# Designing a minibinder for a stress-response A/B barrel protein

Our target was the stress-response A/B barrel domain-containing protein from Microbacteriaceae.

Target sequence: MTPVTPYPSLTDAELTARDHVPGLVHHVVLFRLRDDATDAERDEVERRFRALADSPHPDGSGPYIRSLHAGRQSSPEGVGRGFELGFVLTFSSEGDRNLYLGEPLIADPTRIDPQHAAFKDHVGPLLAPDPHGVLVFDFTEPSTEPQPEPSTEPQPEPEQATEPAVSADGPAGASAA

Starting minibinder: SAEDRDFRRVRRLWRKYLRRHQRFVAAGGKGPGAEEEKAKIKRDYREYKRALRRFSRRHPESRLLLELTRPD

Folding the sequences together gives this model.
């Protein structure tokens, strides 16, 4: 079966290098838990996700997630589609985001975030099954570095920073969280 | 119970993988034997994932995996 990764010629080490495609990557994750999830289970999922903010990089440099924001659905608009937990993570490069994502993009278990890998395995059984209770939206900002100086023409459209989503490409039954 | 026994196996294998990985990182991931140590980490991870898949197949309603990283 052919992999669907956008980087078929790069190794896992290259895909997870700290400087692989520098710039902010925003990773947005929404969860809907199964109907019989208890409040205690809901609280534990949120607590464990928040703890990922301190997950150390496997290169030994310490925490690598630039920011993590988490909370409960509170929109009164009524278009939340049942999603009840929301998370926004920001990474400093696509490499850091790829290491966080892990499988199936990254097969080498020495090049993944083991805290997030365990989290995906723990949370999978609690996610709603139909439709699957994870929504992920990843995006980058068009410019994450200052324009060259001086007289260099500015970029056509600077964008305001927003917090991104987790990828949906986990192992079978795994959440993107 | 079989569920509890299967879960304890998953937890043991996860901890084995995690400890070896953490030691490898703490040692800098270099020097003689680094490639052999990576191979052991990969083997430990595969064993963990096999046990995890077996647990999930045998106990599809189980909620015990939420406990996987809790202290003993």
């Amino acid at each position: 079966m052919t992999p669907v990764t956008p980087y078929p010629s790069l190794t896992d080490a290259e895909l997870t290098a700290r400087d692989h495609v520098p710039g902010l990557v925003h990773h947005v994750v929404l969860f809907r838990l199964r109907d019989d999830a208890t409040d205690a289970e809901r609280d534990e999922v949120e607590r464990r996700f928040r703890a990922l903010a301190d997950s150390p990089h496997p290169d030994g440099s310490g925490p690598y997630i630039r920011s993590l924001h988490a909370g409960r659905q509170s929109s009164p608009e009524g278009v939340g589609r049942g999603f009840e937990l929301g998370f926004v993570l920001t990474f400093s490069s696509e490499g850091d985001r790829n290491l966080y994502l892990g499988e199936p993009l990254i097969a080498d278990p020495t090049r993944i975030d083991p805290q997030h890998a365990a989290f995906k395995d723990h949370v999978g059984p609690l996610l709603a099954p139909d439709p699957h209770g994870v929504l992920v939206f990843d995006f980058t900002e068009p410019s994450t570095e200052p324009q060259p100086e001086p007289s260099t023409e500015p970029q056509p459209e600077p964008e305001q920073a927003t917090e991104p989503a987790v990828s949906a490409d986990g192992p079978a039954g795994a959440s993107a969280a | 119970s079989a569920e509890d026994r299967d879960f304890r196996r998953v937890r043991r294998l996860w901890r084995k993988y995690l400890r070896r990985h953490q030691r490898f990182v703490a040692a800098g991931g270099k020097g003689p034997g680094a490639e052999e140590e990576k191979a052991k980490i990969k083997r430990d991870y595969r064993e963990y994932k096999r046990a995890l898949r077996r647990f999930s197949r045998r106990h599809p309603e189980s909620r015990l995996l939420l406990e996987l990283t809790r202290p003993d």

Every structure and outcome here was predicted rather than measured, and real binding may differ.

## Step 1: V25W and E67W

We began with two tryptophans in the binder. V25, in helix 1, had rested on target P58, while E67, in helix 3, had grazed target R48. The predicted call on binding: weakened relative to the starting design, which remained our reference, the best design so far.

W25 hydrogen-bonded to the target's P56 backbone and touched P58, L99 and I112 through P114. W67 met target R34, G124, P125 and L127. The binder shifted, so accommodating the rings together may have compromised the overall fit.

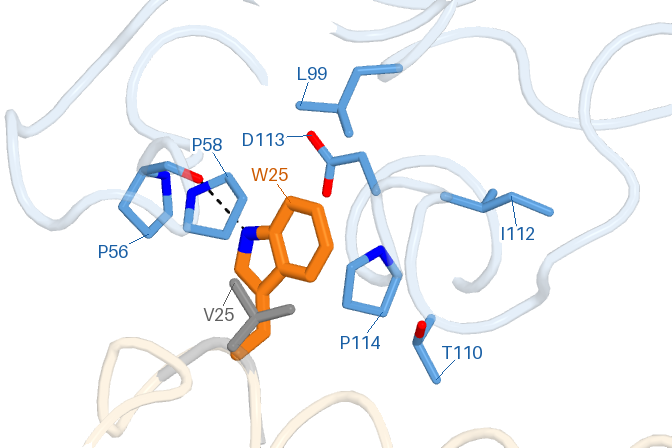
V25W near target P56, P58 and P114, with the old binder overlaid on the new pose, the old side chain gray, the new orange and target residues blue. Each close-up shows one of several predicted models, with close polar atoms joined by dashes; the description keeps to bonds found in a majority of the models.

## Step 2: Y45R and E67Y

Binder Y45, in helix 2, had hydrogen-bonded to target E103 and lain against P109 and I112. It became arginine, and the binder's peripheral E67 became tyrosine. In silico, affinity fell far below the reference's.

No reliable placement emerged. Arginine could in principle pair with target E103, but perhaps could not replace the ring's packing.

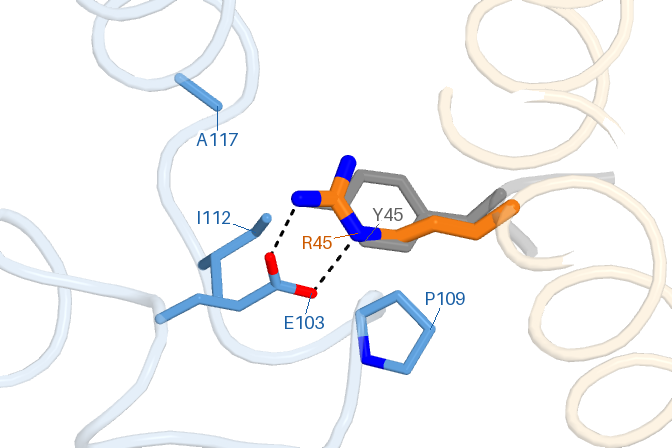
Y45R beside target E103, P109 and I112.

## Step 3: Y45K and Y48R

Next, binder Y45 became lysine, and Y48, which had hydrogen-bonded to target D121 from the next helical turn, became arginine. The modelled complex held together far less tightly than the reference.

The binder's position was uncertain. Positive charge facing acidic residues was apparently no substitute for this pair of tyrosines.

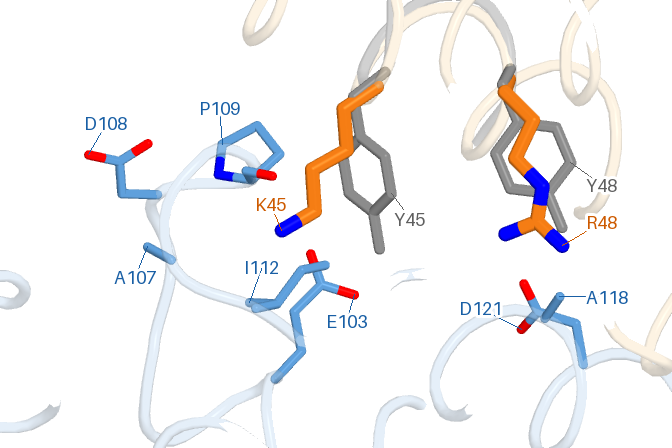
Y45K and Y48R overlaid on the earlier pose, near target E103, P109 and D121.

## Step 4: H21K and S56E

Binder H21, in helix 1, had hydrogen-bonded to the backbone of target P109; S56, in helix 2, had no lasting partner. For this variant, expected binding was much weaker than the reference's.

There was no trustworthy pose to inspect. Losing the histidine seemed the likelier cause, since it had engaged the target.

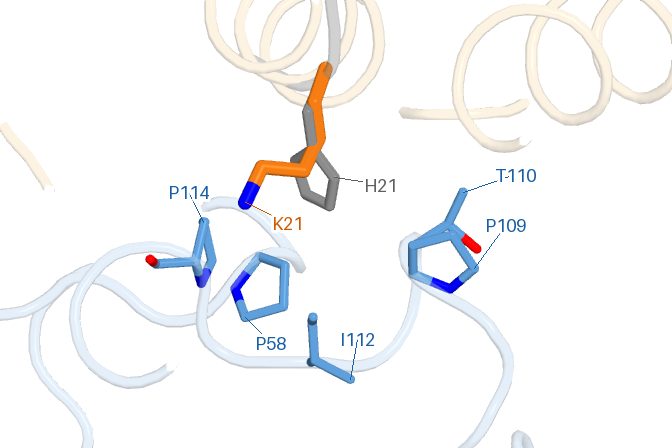
H21K overlaid on the earlier pose, near target P58, P109 and T110.

## Step 5: Y45V and L68A

Here two binder residues shrank: Y45, which had faced target E103, P109 and I112, and L68 in helix 3, which had leaned on target H122. When these mutations entered the reference, predicted binding declined sharply.

The binder could not be placed reliably. Valine lacks tyrosine's reach and hydroxyl, and alanine offers little surface, so either could have contributed.

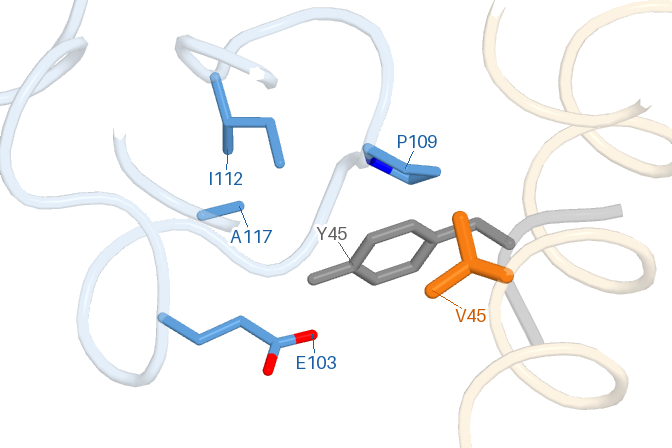
Y45V beside target E103, P109 and I112.

## Step 6: L18E and L65S

Binder L18, in helix 1, had covered target P114, while L65, in helix 3, had brushed target D121, H122 and P125. Making both polar hurt predicted binding relative to the reference.

S65 hydrogen-bonded to the target's H122 backbone, but E18 left P114 and only skimmed target Q115. The new bond probably did not repay the lost hydrophobic contact.

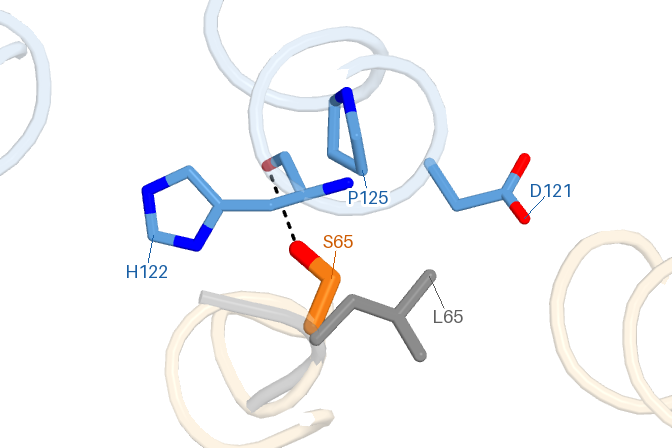
L65S beside target D121, H122 and P125.

## Step 7: V25A and K38M

Binder V25 had touched target P58, and K38, in helix 2, had lain along target T110. The computed verdict on this pair was weaker binding than the reference's.

Both replacements kept those partners, so the contacts did not explain the decline.

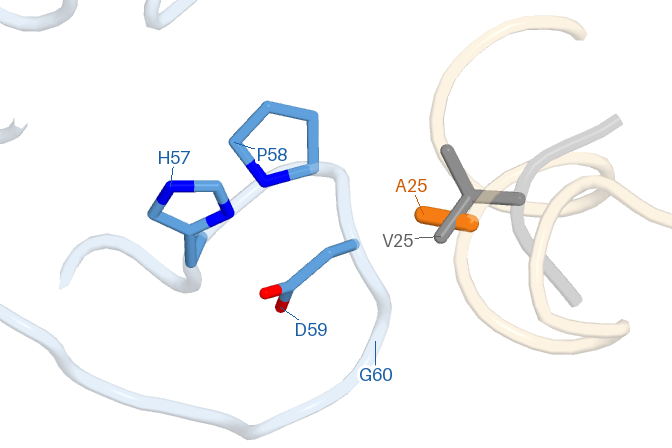
V25A beside target P58 and D59.

## Step 8: Y17P and R63E

Binder Y17, in helix 1, had hydrogen-bonded to the target's P109 backbone and touched P114. Binder R63, in helix 3, had formed salt bridges with target D36 and E41. In silico, affinity declined relative to the reference.

Neither replacement held a steady contact, and the binder shifted. Proline likely disturbed the helix, while glutamate would be repelled by the arginine's acidic partners.

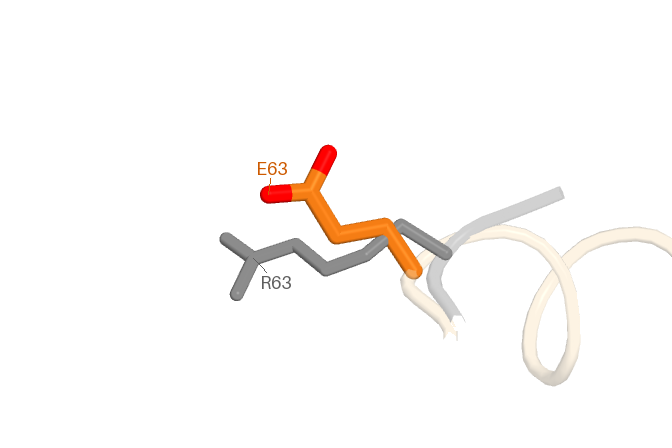
R63E, with the old binder overlaid on the new pose.

## Step 9: K38Y and E67D

We returned to binder K38, against target T110, and binder E67, at the fringe of target R48. The complex was predicted to be less tightly bound than the reference.

Y38 kept T110 and hydrogen-bonded to target D108, while D67 stayed marginal. Binder E61 now sat near target D36, and that repulsion may have offset the gain.

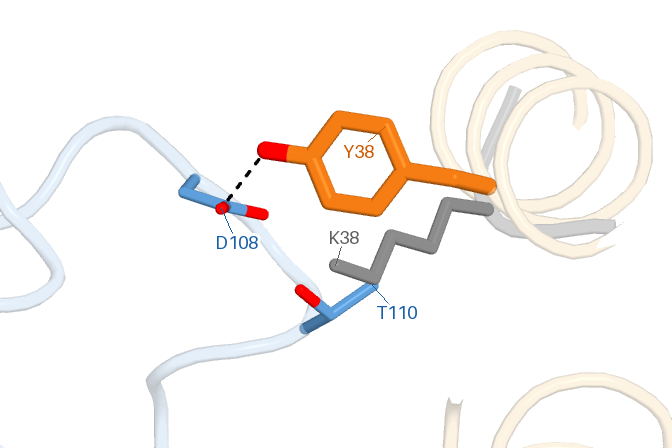
K38Y beside target D108 and T110.

## Step 10: V25W and K42Y

Binder V25, on target P58, again became tryptophan. This time its companion was at K42 in helix 2, which had salt-bridged to target D108 and touched P109. Binding was expected to be stronger than the reference's, and this variant became the new reference.

W25 spread over target P58, D59 and R111 and hydrogen-bonded to the T110 backbone; Y42 lay against target D108 and P109. Binder H21 gained hydrogen bonds to the target backbone at T110 and I112, and binder F24 reached T110. A snugger fit along these loops plausibly helped, suggesting that step 1's loss depended on E67W.

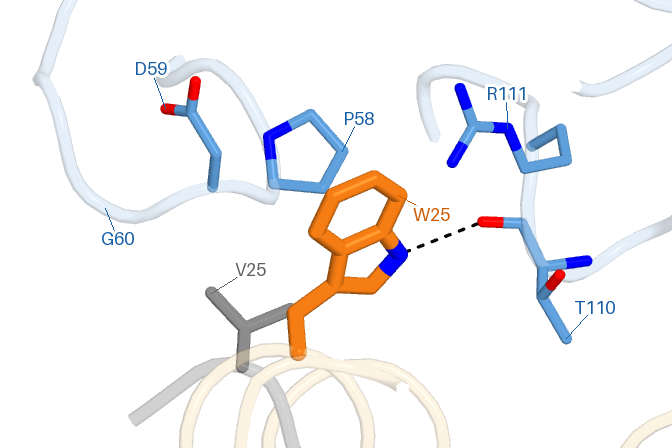
V25W among target P58, D59, T110 and R111.

## Step 11: K38R and Y45H

In our new reference, binder K38 had paired with target D108, and Y45 still held target E103, P109 and I112. With these mutations introduced, modelled binding dropped steeply.

R38 preserved the salt bridge, but H45 retained only P109, and the pose moved. That pointed to the tyrosine: a smaller aromatic ring apparently could not span the site.

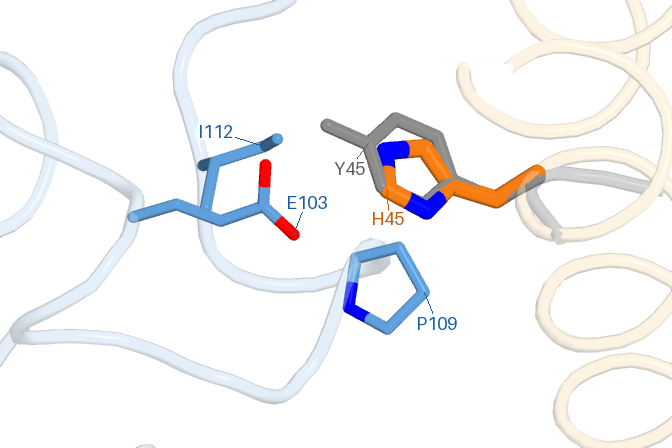
Y45H beside target E103, P109 and I112.

## Step 12: F24N and R63K

Binder F24, in helix 1, had rested on target T110; binder R63 had bridged target D36 and E41 and touched L126. The change hurt computed binding compared with the reference.

N24 scarcely reached T110, and K63 kept E41 but lost D36 and L126. Arginine's broader charged group may serve this site better, though the missing phenyl ring could also have mattered.

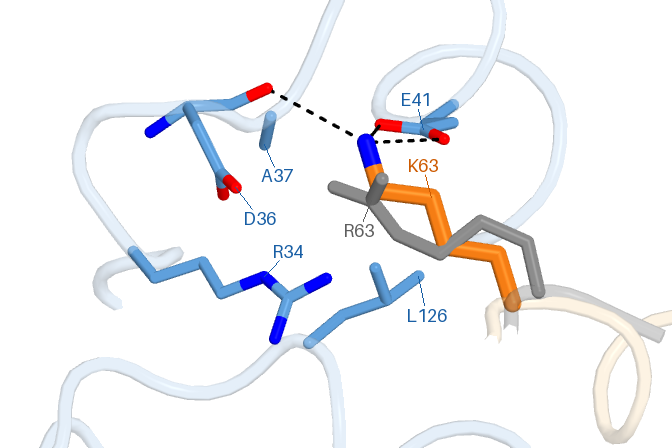
R63K near target R34, D36 and E41.

## Step 13: F24N and L52K

The binder again gave up F24's ring at target T110, now along with L52, which had met target D121 from helix 2. The predicted call: binding about unchanged, and we kept the reference.

Neither new residue held on to the target, and the binder adopted a different pose. The contacts did not explain the tie, which said little about what the original pose needed.

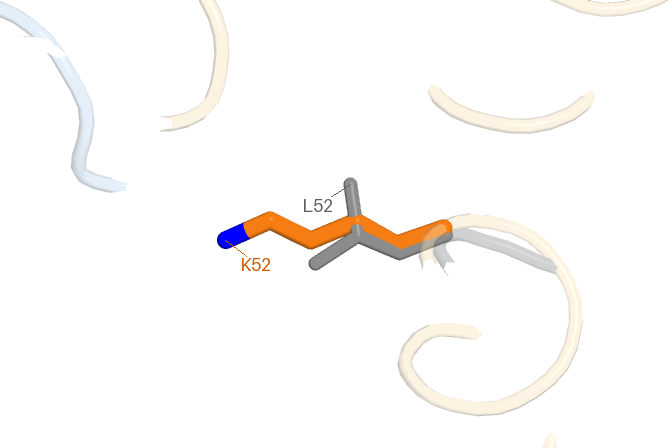
L52K, with the old binder overlaid on the new pose.

## Step 14: Y17D and I41W

Binder Y17 had bonded to the target's P109 backbone, and I41, in helix 2, had nestled against target P109 and T110. In silico, affinity was far lower than the reference's.

No dependable arrangement emerged. Aspartate probably could not match tyrosine's reach, and tryptophan may have crowded the target loop.

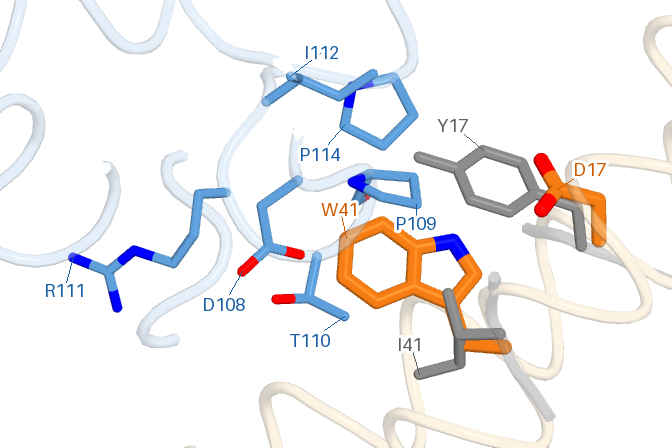
I41W and Y17D overlaid on the earlier pose, near target P109, T110 and P114.

## Step 15: Y42S and L66F

Binder Y42 had covered target D108 and P109. In helix 3, L66 had touched target L126 and hydrogen-bonded through its own backbone to target R48. The modelled complex was bound far more tightly than the reference, and both mutations were carried forward.

F66 kept that bond and settled among target E41, E44, V45, R48, V123 and L126, while S42 retained only P109. Filling the space between target helices probably drove the gain, although neither mutation was tested alone.

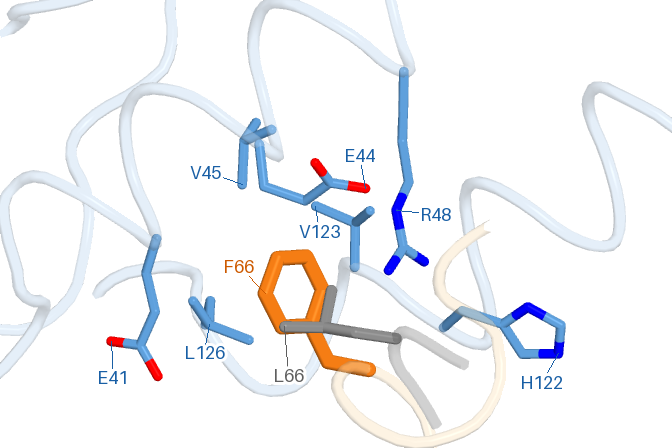
L66F among target V45, R48, V123 and L126.

## Step 16: D4E and H21Y

In helix 1, binder D4 had no stable target contact, while H21 by now sat against target P58, T110 and P114. Expected binding was stronger than the reference's, so this variant took its place.

Y21 kept those neighbours, added target P109 and hydrogen-bonded to the I112 backbone. Binder E4 remained unengaged, making the larger ring the likelier explanation.

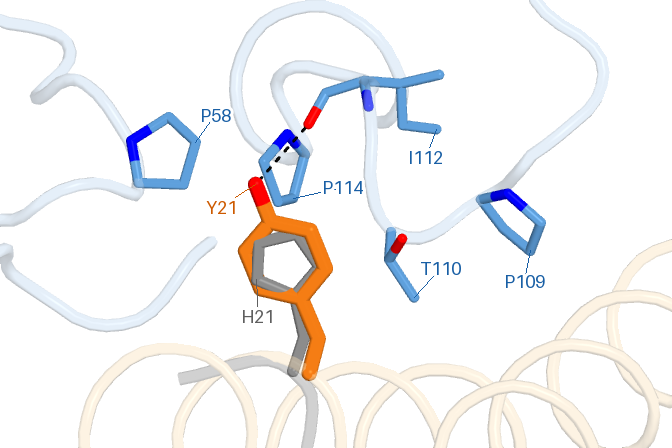
H21Y among target P58, P109, I112 and P114.

## Step 17: K38N and F66W

Binder K38 had salt-bridged to target D108, and F66 had filled the site around target V45, V123 and L126. When these mutations were introduced into the reference, predicted binding declined.

N38 hydrogen-bonded to target D108 and T110 instead. W66 met target H122 but no longer packed against E41, V45 or V123, and binder Y45 lost target E103. Tryptophan may have been too bulky, though the lost charge could have contributed.

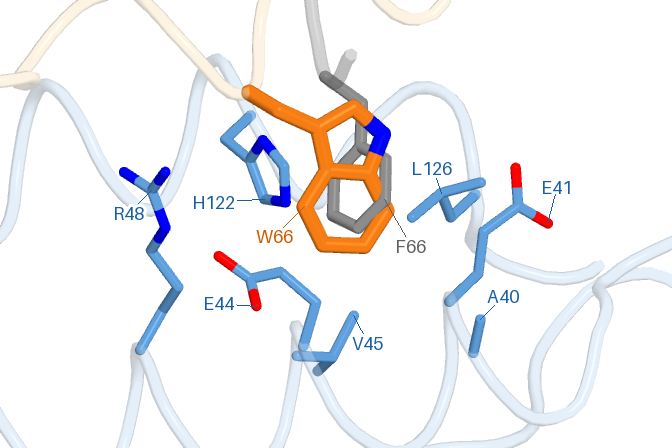
F66W near target E44, H122 and L126.

## The resulting design

The best design came from step 16. It carried D4E, H21Y, V25W, K42S and L66F, with a confidently modelled interface and far better predicted binding than the start.

Final sequence: SAEERDFRRVRRLWRKYLRRYQRFWAAGGKGPGAEEEKAKISRDYREYKRALRRFSRRHPESRLLFELTRPD

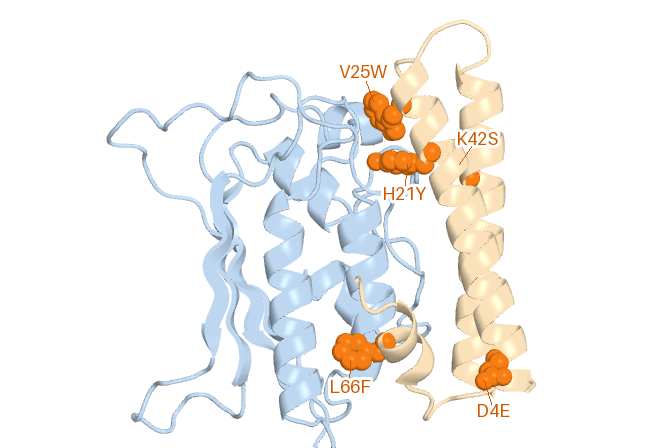
The whole complex, with the target pale blue, the binder pale orange and side chains changed from the start as orange spheres.

## What this target wanted from a binder

So what did the predictions favor? Against the target's proline-rich surface at P58, P109 and P114, they favored aromatics that also hydrogen-bond to backbone: binder Y17, Y21 and W25, supported by hydrophobic W14, L18 and I41. Helix 2 did best with Y45 facing target E103, Y48 facing target D121 and K38 near target D108, while position 42 tolerated serine. On helix 3, they favored phenylalanine at 66, between target V45, V123 and L126, and arginine at 63 for target D36 and E41.

Above all, they argued against replacing binder Y45, since every variant lacking it fared far worse. They also disfavored proline or aspartate at 17, glutamate at 18 or 63, lysine at 21, and tryptophan at 41, 66 or 67. Because mutations always came in pairs, each of these preferences remained an inference.